# Shaping an antibody against a PIN domain nuclease

The starting design is an antibody Fv set against a helix and neighbouring surface of a PIN domain nuclease from Spirochaetales. All structures and outcomes here are computed, not measured.

Target: MKPIYLLDTNIISEPSKPMPNKNVVNKILANIEHSCISSVVWAEILSGTKSLPEGKRKDYLFDYAINQIQKFFAILPFDDFAASVYSDMFSRLKQKGKLPAKMDLLIASTAISNNLILVTRNTRDFKDIKQVANLIIENWFEE

Starting design: VH: DVQLQESGPGLVKPSQSLSLTCTVTGYSITRKGTYNWIRQFPGNELEWMGYISNLGYKSYNPSLKSRISITRDTSKNQFFLQLNPVTTEDTATYYCARGAYQGGSRAYWGQGTLVTVSA VL: DIKMTQSPSLMSASPGEKVTMTCSASSSVYFLYWYQQKPRSSPKPWIYLMNKLESGVPARFSGSGSGTSYSLTISSMEAEDAATYYCQQTRSSPYTFGAGTKLEIK

Backbone model:
Amino acid sequence: MKPIYLLDTNIISEPSKPMPNKNVVNKILANIEHSCISSVVWAEILSGTKSLPEGKRKDYLFDYAINQIQKFFAILPFDDFAASVYSDMFSRLKQKGKLPAKMDLLIASTAISNNLILVTRNTRDFKDIKQVANLIIENWFEE
Amino acid sequence: DVQLQESGPGLVKPSQSLSLTCTVTGYSITRKGTYNWIRQFPGNELEWMGYISNLGYKSYNPSLKSRISITRDTSKNQFFLQLNPVTTEDTATYYCARGAYQGGSRAYWGQGTLVTVSA
Amino acid sequence: DIKMTQSPSLMSASPGEKVTMTCSASSSVYFLYWYQQKPRSSPKPWIYLMNKLESGVPARFSGSGSGTSYSLTISSMEAEDAATYYCQQTRSSPYTFGAGTKLEIK
Repeated sequence: MKPIYLLDTNIISEPSKPMPNKNVVNKILANIEHSCISSVVWAEILSGTKSLPEGKRKDYLFDYAINQIQKFFAILPFDDFAASVYSDMFSRLKQKGKLPAKMDLLIASTAISNNLILVTRNTRDFKDIKQVANLIIENWFEE
Repeated sequence: DVQLQESGPGLVKPSQSLSLTCTVTGYSITRKGTYNWIRQFPGNELEWMGYISNLGYKSYNPSLKSRISITRDTSKNQFFLQLNPVTTEDTATYYCARGAYQGGSRAYWGQGTLVTVSA
Repeated sequence: DIKMTQSPSLMSASPGEKVTMTCSASSSVYFLYWYQQKPRSSPKPWIYLMNKLESGVPARFSGSGSGTSYSLTISSMEAEDAATYYCQQTRSSPYTFGAGTKLEIK
């Protein structure tokens, strides 16, 4: 496998919605062999689904997670190199008083440590990280 | 190197329980994948019955949900189908299968086992 | 449930002819599979993700389509291609199959 893209939760979850954004779906399908997710994103997906009340929506989203996400995408661990990248960014952002949400920092650290392009709808959540690290971001909701 | 093999009785009486075992060799069922039961009726129609995932999550065909149970024993590397009660309409060839996944693993199907439901 | 409709139910082709068969879904799907089945054999996975060939499948086979309309094409019919072909959607449970297209050699 030769990954290029690390997909954030809002991107990888888009096809599971009733009326998904066509550009996002088309980009996912076109890049399926070169895309992956972080273990942090996987944790978000599973915990969000497990928190739903029993019913058809919970069953559907579990099925999507197992039979589509897990089936077609590598799930990258948060390893010791990612942790080193995280610690460098954490210290620099703390000194500037600009610490982002920890989940976003974990995801960005995974992207940077693996030389991947982060794909997300919420590009503003990563703007301060871009000031201290070489993080390349795309938003597949936009052309 | 990966093999799936169905086993169980070939004849079951109506109103009783159908129990089948799929034995998997060459691949751990705790590794990435879904472990499926599929049946083919005498008229060749195929029906997906359900799966159990490597995480233990289960998904069933709604038409069977009141009668089907899929379980596993990871220490024996086996997964199981129970269908209760059965009618003559459940006569079919039953397959266990593992789907293809990213990372190069082929889809694998067992050879199938014919189950006849008759008095 | 997403209904899968295959057309035609039966077709014949001479060696060397181009063959196209179709699979329609009652709702949009993204992940479509094709299976080949010969008599007294289990279905064989043939095409996955609508257009990717399984290992060992001849290059004369191709898959295409989007949304609700999909097709399997054989660029040049061979005698060994005579079989029944099934499509299956895996977008949402239950993962329904088409009724099949039986392809015969003339």

Numbering is sequential along each chain. Binder residues are marked heavy or light; all others are the target's.

The heavy loops follow the helix from D59 to F72. Light Y95 hydrogen-bonds to D63 and N67, light Y30, F31 and L49 cover a hydrophobic patch of V25, L29 and F72, and light K52 pairs with E33. Each trial modifies the current lead, initially this design.

## The heavy loops along the helix

Trial 1 swaps heavy S to F at position 53, where serine grazes I66. Is predicted binding better or worse?

Result: Worse. No reliable pose emerges, so the cause is uncertain, though the ring may lack room.

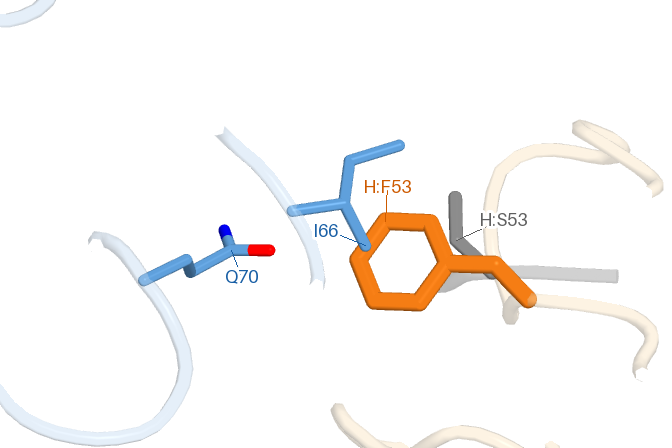
Heavy S to F at position 53 near I66 and Q70, with the old side chain gray, the new orange and target residues blue. Each close-up shows one of several predicted models, with close polar atoms joined by dashes; the description keeps to bonds found in a majority of the models.

Trial 2 swaps heavy A to L at position 100, where alanine brushes K71. Is the modelled grip tighter or looser?

Result: Tighter, and this becomes the current lead. Leucine packs against K71, probably using lysine's hydrocarbon stem as a hydrophobic surface. Heavy Y101 gains a backbone hydrogen bond to K71, and heavy N54 bonds to Q70.

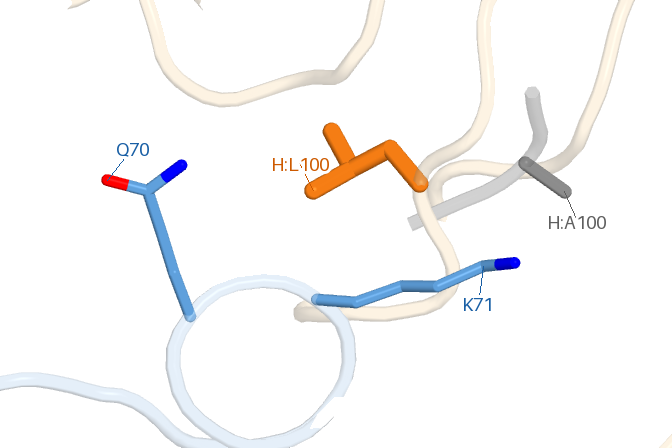
Heavy A to L at position 100, with Q70 and K71.

Trial 3 makes three heavy swaps: Y to M at position 57, G to Y at 99 and Q to R at 102. The tyrosine rests on F62, the glycine skims K71, and the glutamine lies against F72, F73 and A74. Where does the variant stand in predicted binding?

Result: Behind the current lead. Methionine adds I66 and the new tyrosine packs against K71, but arginine loses F72. More contact need not help, and no single swap can be blamed.

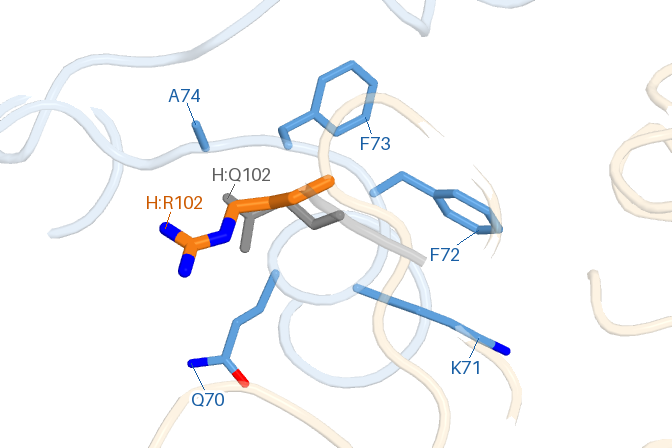
Heavy Q to R at position 102, with Q70 through A74.

## The hydrophobic patch and its neighbours

Trial 4 swaps light F to S at position 31, where the ring now leans on Q68. Should we expect better or worse binding?

Result: Worse. Serine only grazes F72, and the bonds from heavy N54 and Y101 disappear. It is probably too short to engage Q68.

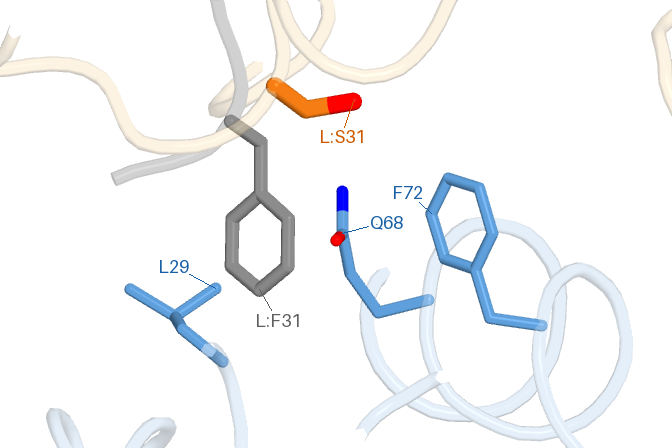
Light F to S at position 31, with L29, Q68 and F72.

Trial 5 swaps heavy T to V at position 34, heavy G to N at 99 and light L to S at 49. The threonine brushes I66 and N67, the glycine skims K71, and the leucine covers I32 and F72. Is predicted binding tighter or looser?

Result: Far looser, with no trustworthy pose. Removing hydrophobic cover from F72 may contribute, but the swaps cannot be separated.

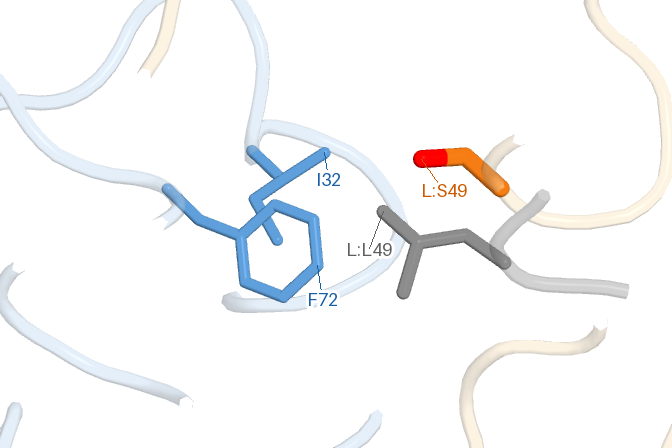
Light L to S at position 49, with I32 and F72.

Trial 6 revisits two of those residues, swapping heavy G to L at position 99, beside K71, and light L to M at 49, on I32 and F72. Is the variant predicted to be ahead or behind?

Result: Behind. The new leucine still hardly reaches K71, methionine keeps F72 but loses I32, and hydrogen bonds to Q68 and Q70 vanish. Either swap could be responsible.

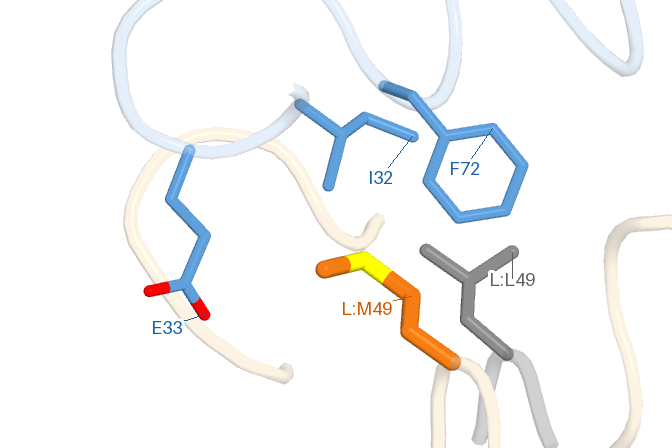
Light L to M at position 49, with I32, E33 and F72.

Trial 7 swaps heavy A to D at position 107 and light Y to W at 30. The alanine has no stable target contact, and the tyrosine rests on V25. Is modelled binding better or worse?

Result: Better, and both swaps enter the current lead. Tryptophan spreads over P15, P20, V25 and L29, while aspartate just reaches K71. A broad ring on nonpolar surface and an acid near lysine could both help.

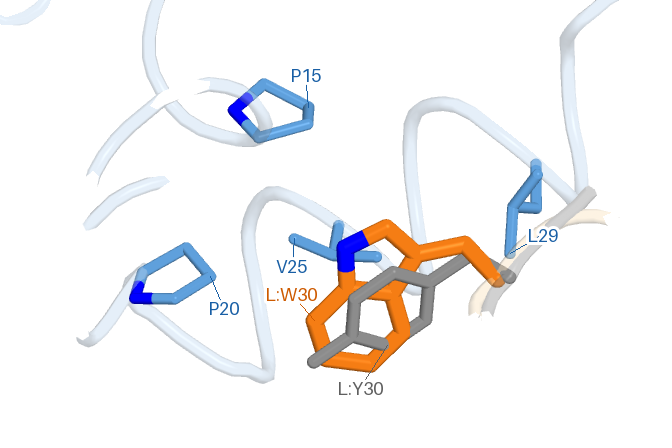
Light Y to W at position 30, with P15, P20, V25 and L29.

## The polar face of the helix

Trial 8 swaps heavy N to H at position 54 and light T to D at 90. The asparagine now only grazes Q70, and the threonine's backbone bonds to Q68. Is the expected grip tighter or looser?

Result: Much looser. Yet histidine hydrogen-bonds to Q70, and aspartate keeps the backbone bond while adding a bond to N67 and a salt bridge to K71. Heavy K32 loses its bond to the K71 backbone, but the contacts hardly explain so large a drop.

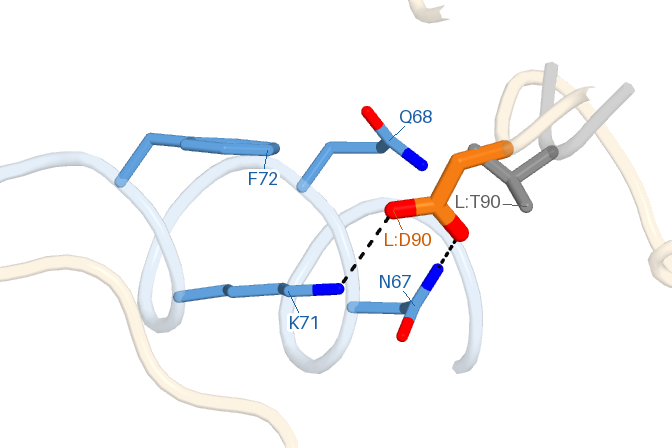
Light T to D at position 90, with N67, Q68, K71 and F72.

Trial 9 swaps heavy S to K at position 59, where serine hydrogen-bonds to D63. Where does predicted binding stand?

Result: Behind the current lead. Lysine lies against D63 with neither a hydrogen bond nor a salt bridge. The short hydroxyl apparently fits better than a long chain of complementary charge.

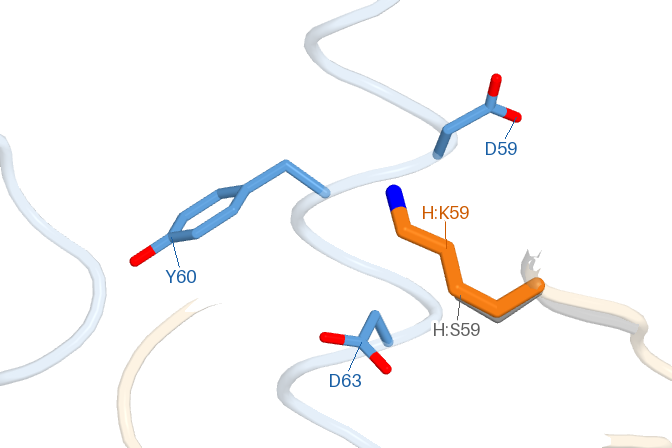
Heavy S to K at position 59, with D59, Y60 and D63.

Trial 10 swaps heavy L to E at position 55 and again light T to D at 90. The leucine brushes Q70, and the threonine bonds to Q68 through its backbone. Is computed binding better or worse?

Result: Worse. Glutamate merely skims W42, L46, K50 and Q70, while aspartate repeats its polar contacts. Two losses cast suspicion on the aspartate, perhaps because burying its charge is costly, but it is never tested alone.

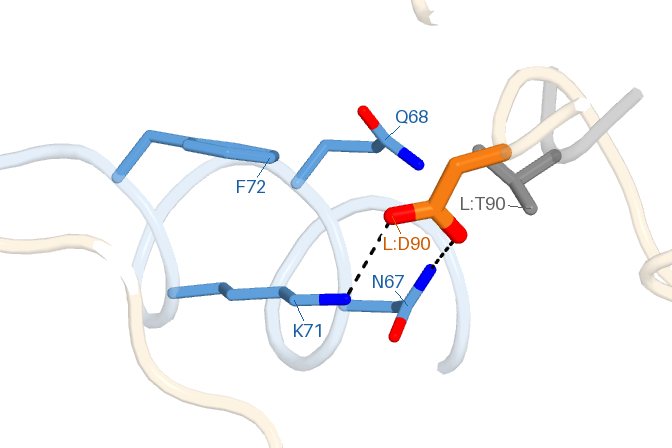
Light T to D at position 90, with N67, Q68, K71 and F72.

Trial 11 makes two light swaps, T to V at position 90 and Y to R at 95. The threonine's backbone holds Q68, and the tyrosine bonds to D63 and N67. Is modelled binding tighter or looser?

Result: Far looser. Valine only grazes Q68 and arginine only grazes N67. Losing all three hydrogen bonds likely explains the drop.

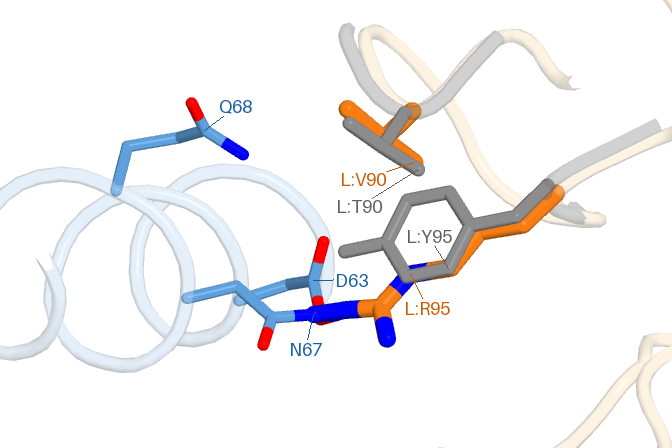
Light Y to R at position 95 and T to V at 90, with D63, N67 and Q68.

## Around L29 and F72

Trial 12 swaps light L to F at position 49, where leucine sits against F72. Is the variant predicted to be ahead or behind?

Result: About level, so leucine stays. The ring covers both I32 and F72, suggesting that extra hydrophobic bulk fits but offers little.

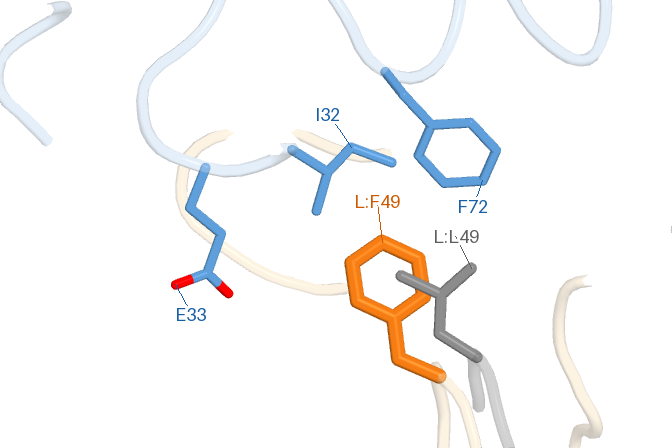
Light L to F at position 49, with I32, E33 and F72.

Trial 13 swaps light F to N at position 31, where the ring now contacts L29, Q68 and F72. Should we expect better or worse binding?

Result: About the same, and the current lead stands. Asparagine hydrogen-bonds to Q68, which serine did not, and light M50 settles against L29. Together these may offset the missing ring.

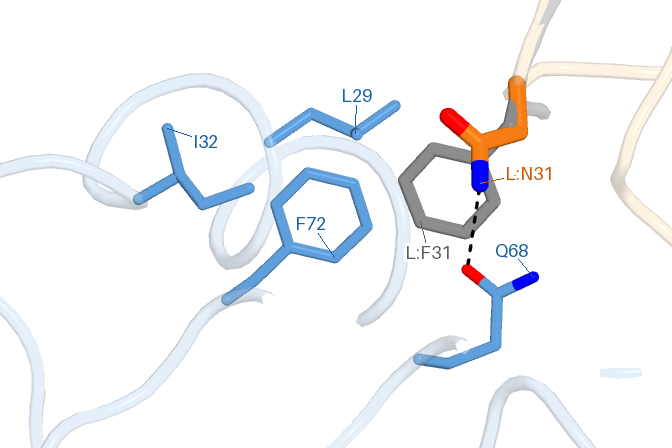
Light F to N at position 31, with L29, I32, Q68 and F72.

Trial 14 swaps light F to Y at position 31, replacing the same ring on L29, Q68 and F72. Is the predicted grip tighter or looser?

Result: Neither; it is about equal, so phenylalanine stays. Tyrosine keeps L29 and F72 and hydrogen-bonds to Q68. Packing against Q68 and bonding to it seem roughly interchangeable.

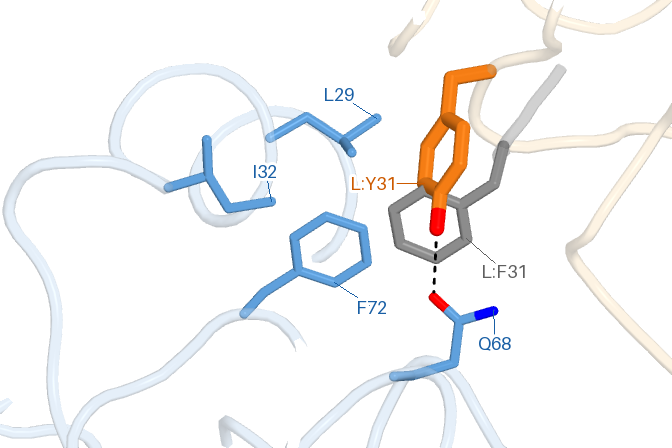
Light F to Y at position 31, with L29, I32, Q68 and F72.

Trial 15 swaps heavy L to E at position 55, heavy Q to A at 102 and light M to I at 50. The leucine brushes Q70, and the other two have no lasting target contact in the current lead. Where does predicted binding stand?

Result: Ahead, and all three swaps are kept. Alanine packs against F72 and F73, and both it and heavy Y101 form backbone bonds with K71. Isoleucine grazes L29, while glutamate makes no stable contact. The smaller alanine may let the loop settle closer, though its share is untested.

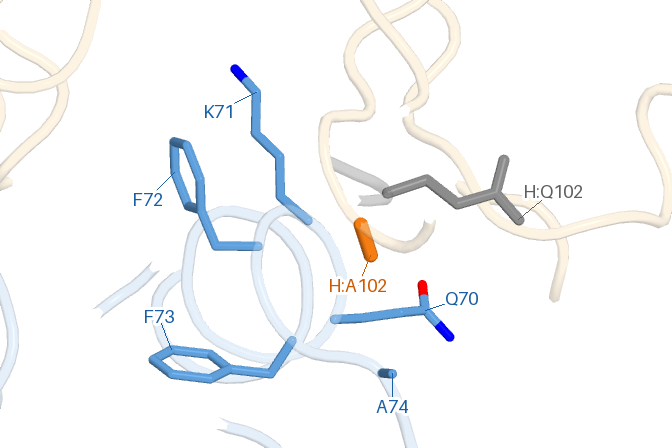
Heavy Q to A at position 102, with Q70 through A74 and the old binder laid onto the new pose.

## What the target asks of a binder

The design from trial 15 is the best overall, with a confidently modelled interface and far better predicted binding than the start.

Final design: VH: DVQLQESGPGLVKPSQSLSLTCTVTGYSITRKGTYNWIRQFPGNELEWMGYISNEGYKSYNPSLKSRISITRDTSKNQFFLQLNPVTTEDTATYYCARGLYAGGSRDYWGQGTLVTVSA VL: DIKMTQSPSLMSASPGEKVTMTCSASSSVWFLYWYQQKPRSSPKPWIYLINKLESGVPARFSGSGSGTSYSLTISSMEAEDAATYYCQQTRSSPYTFGAGTKLEIK

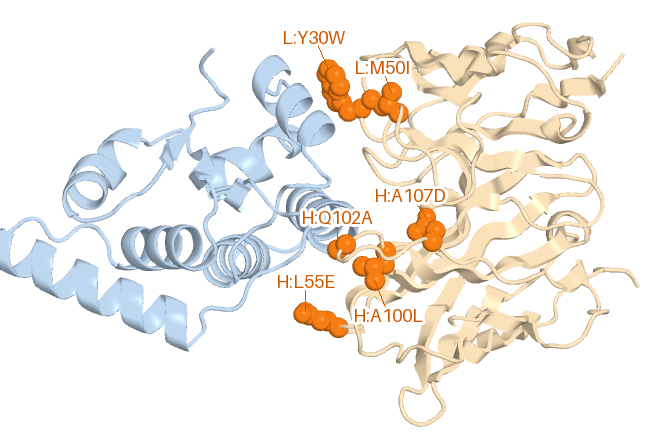
The final complex, with the target pale blue, the binder pale orange and side chains changed from the start as orange spheres.

The predictions favor surrounding K71 and F72. Leucine at heavy 100 covers the lysine's stem, and the backbones of heavy Y101 and A102 bond to its main chain. Heavy D107 forms a salt bridge with K71 in the final model, although it and A102 arrive only alongside other swaps.

On the hydrophobic patch, they favor a broad aromatic at light 30, leucine or phenylalanine at light 49, and a side chain at light 31 that engages Q68 by packing or hydrogen bonding. Along the helix, they favor keeping the uncharged hydroxyl residues: heavy Y51, Y57 and S59, and light T90 and Y95.

They disfavor phenylalanine at heavy 53, lysine at heavy 59 and serine at light 31. Replacing heavy G99, light T90 or light Y95 also warrants caution, though that evidence comes only from combined swaps. An opposite charge near D63 or K71 does not by itself ensure a predicted gain.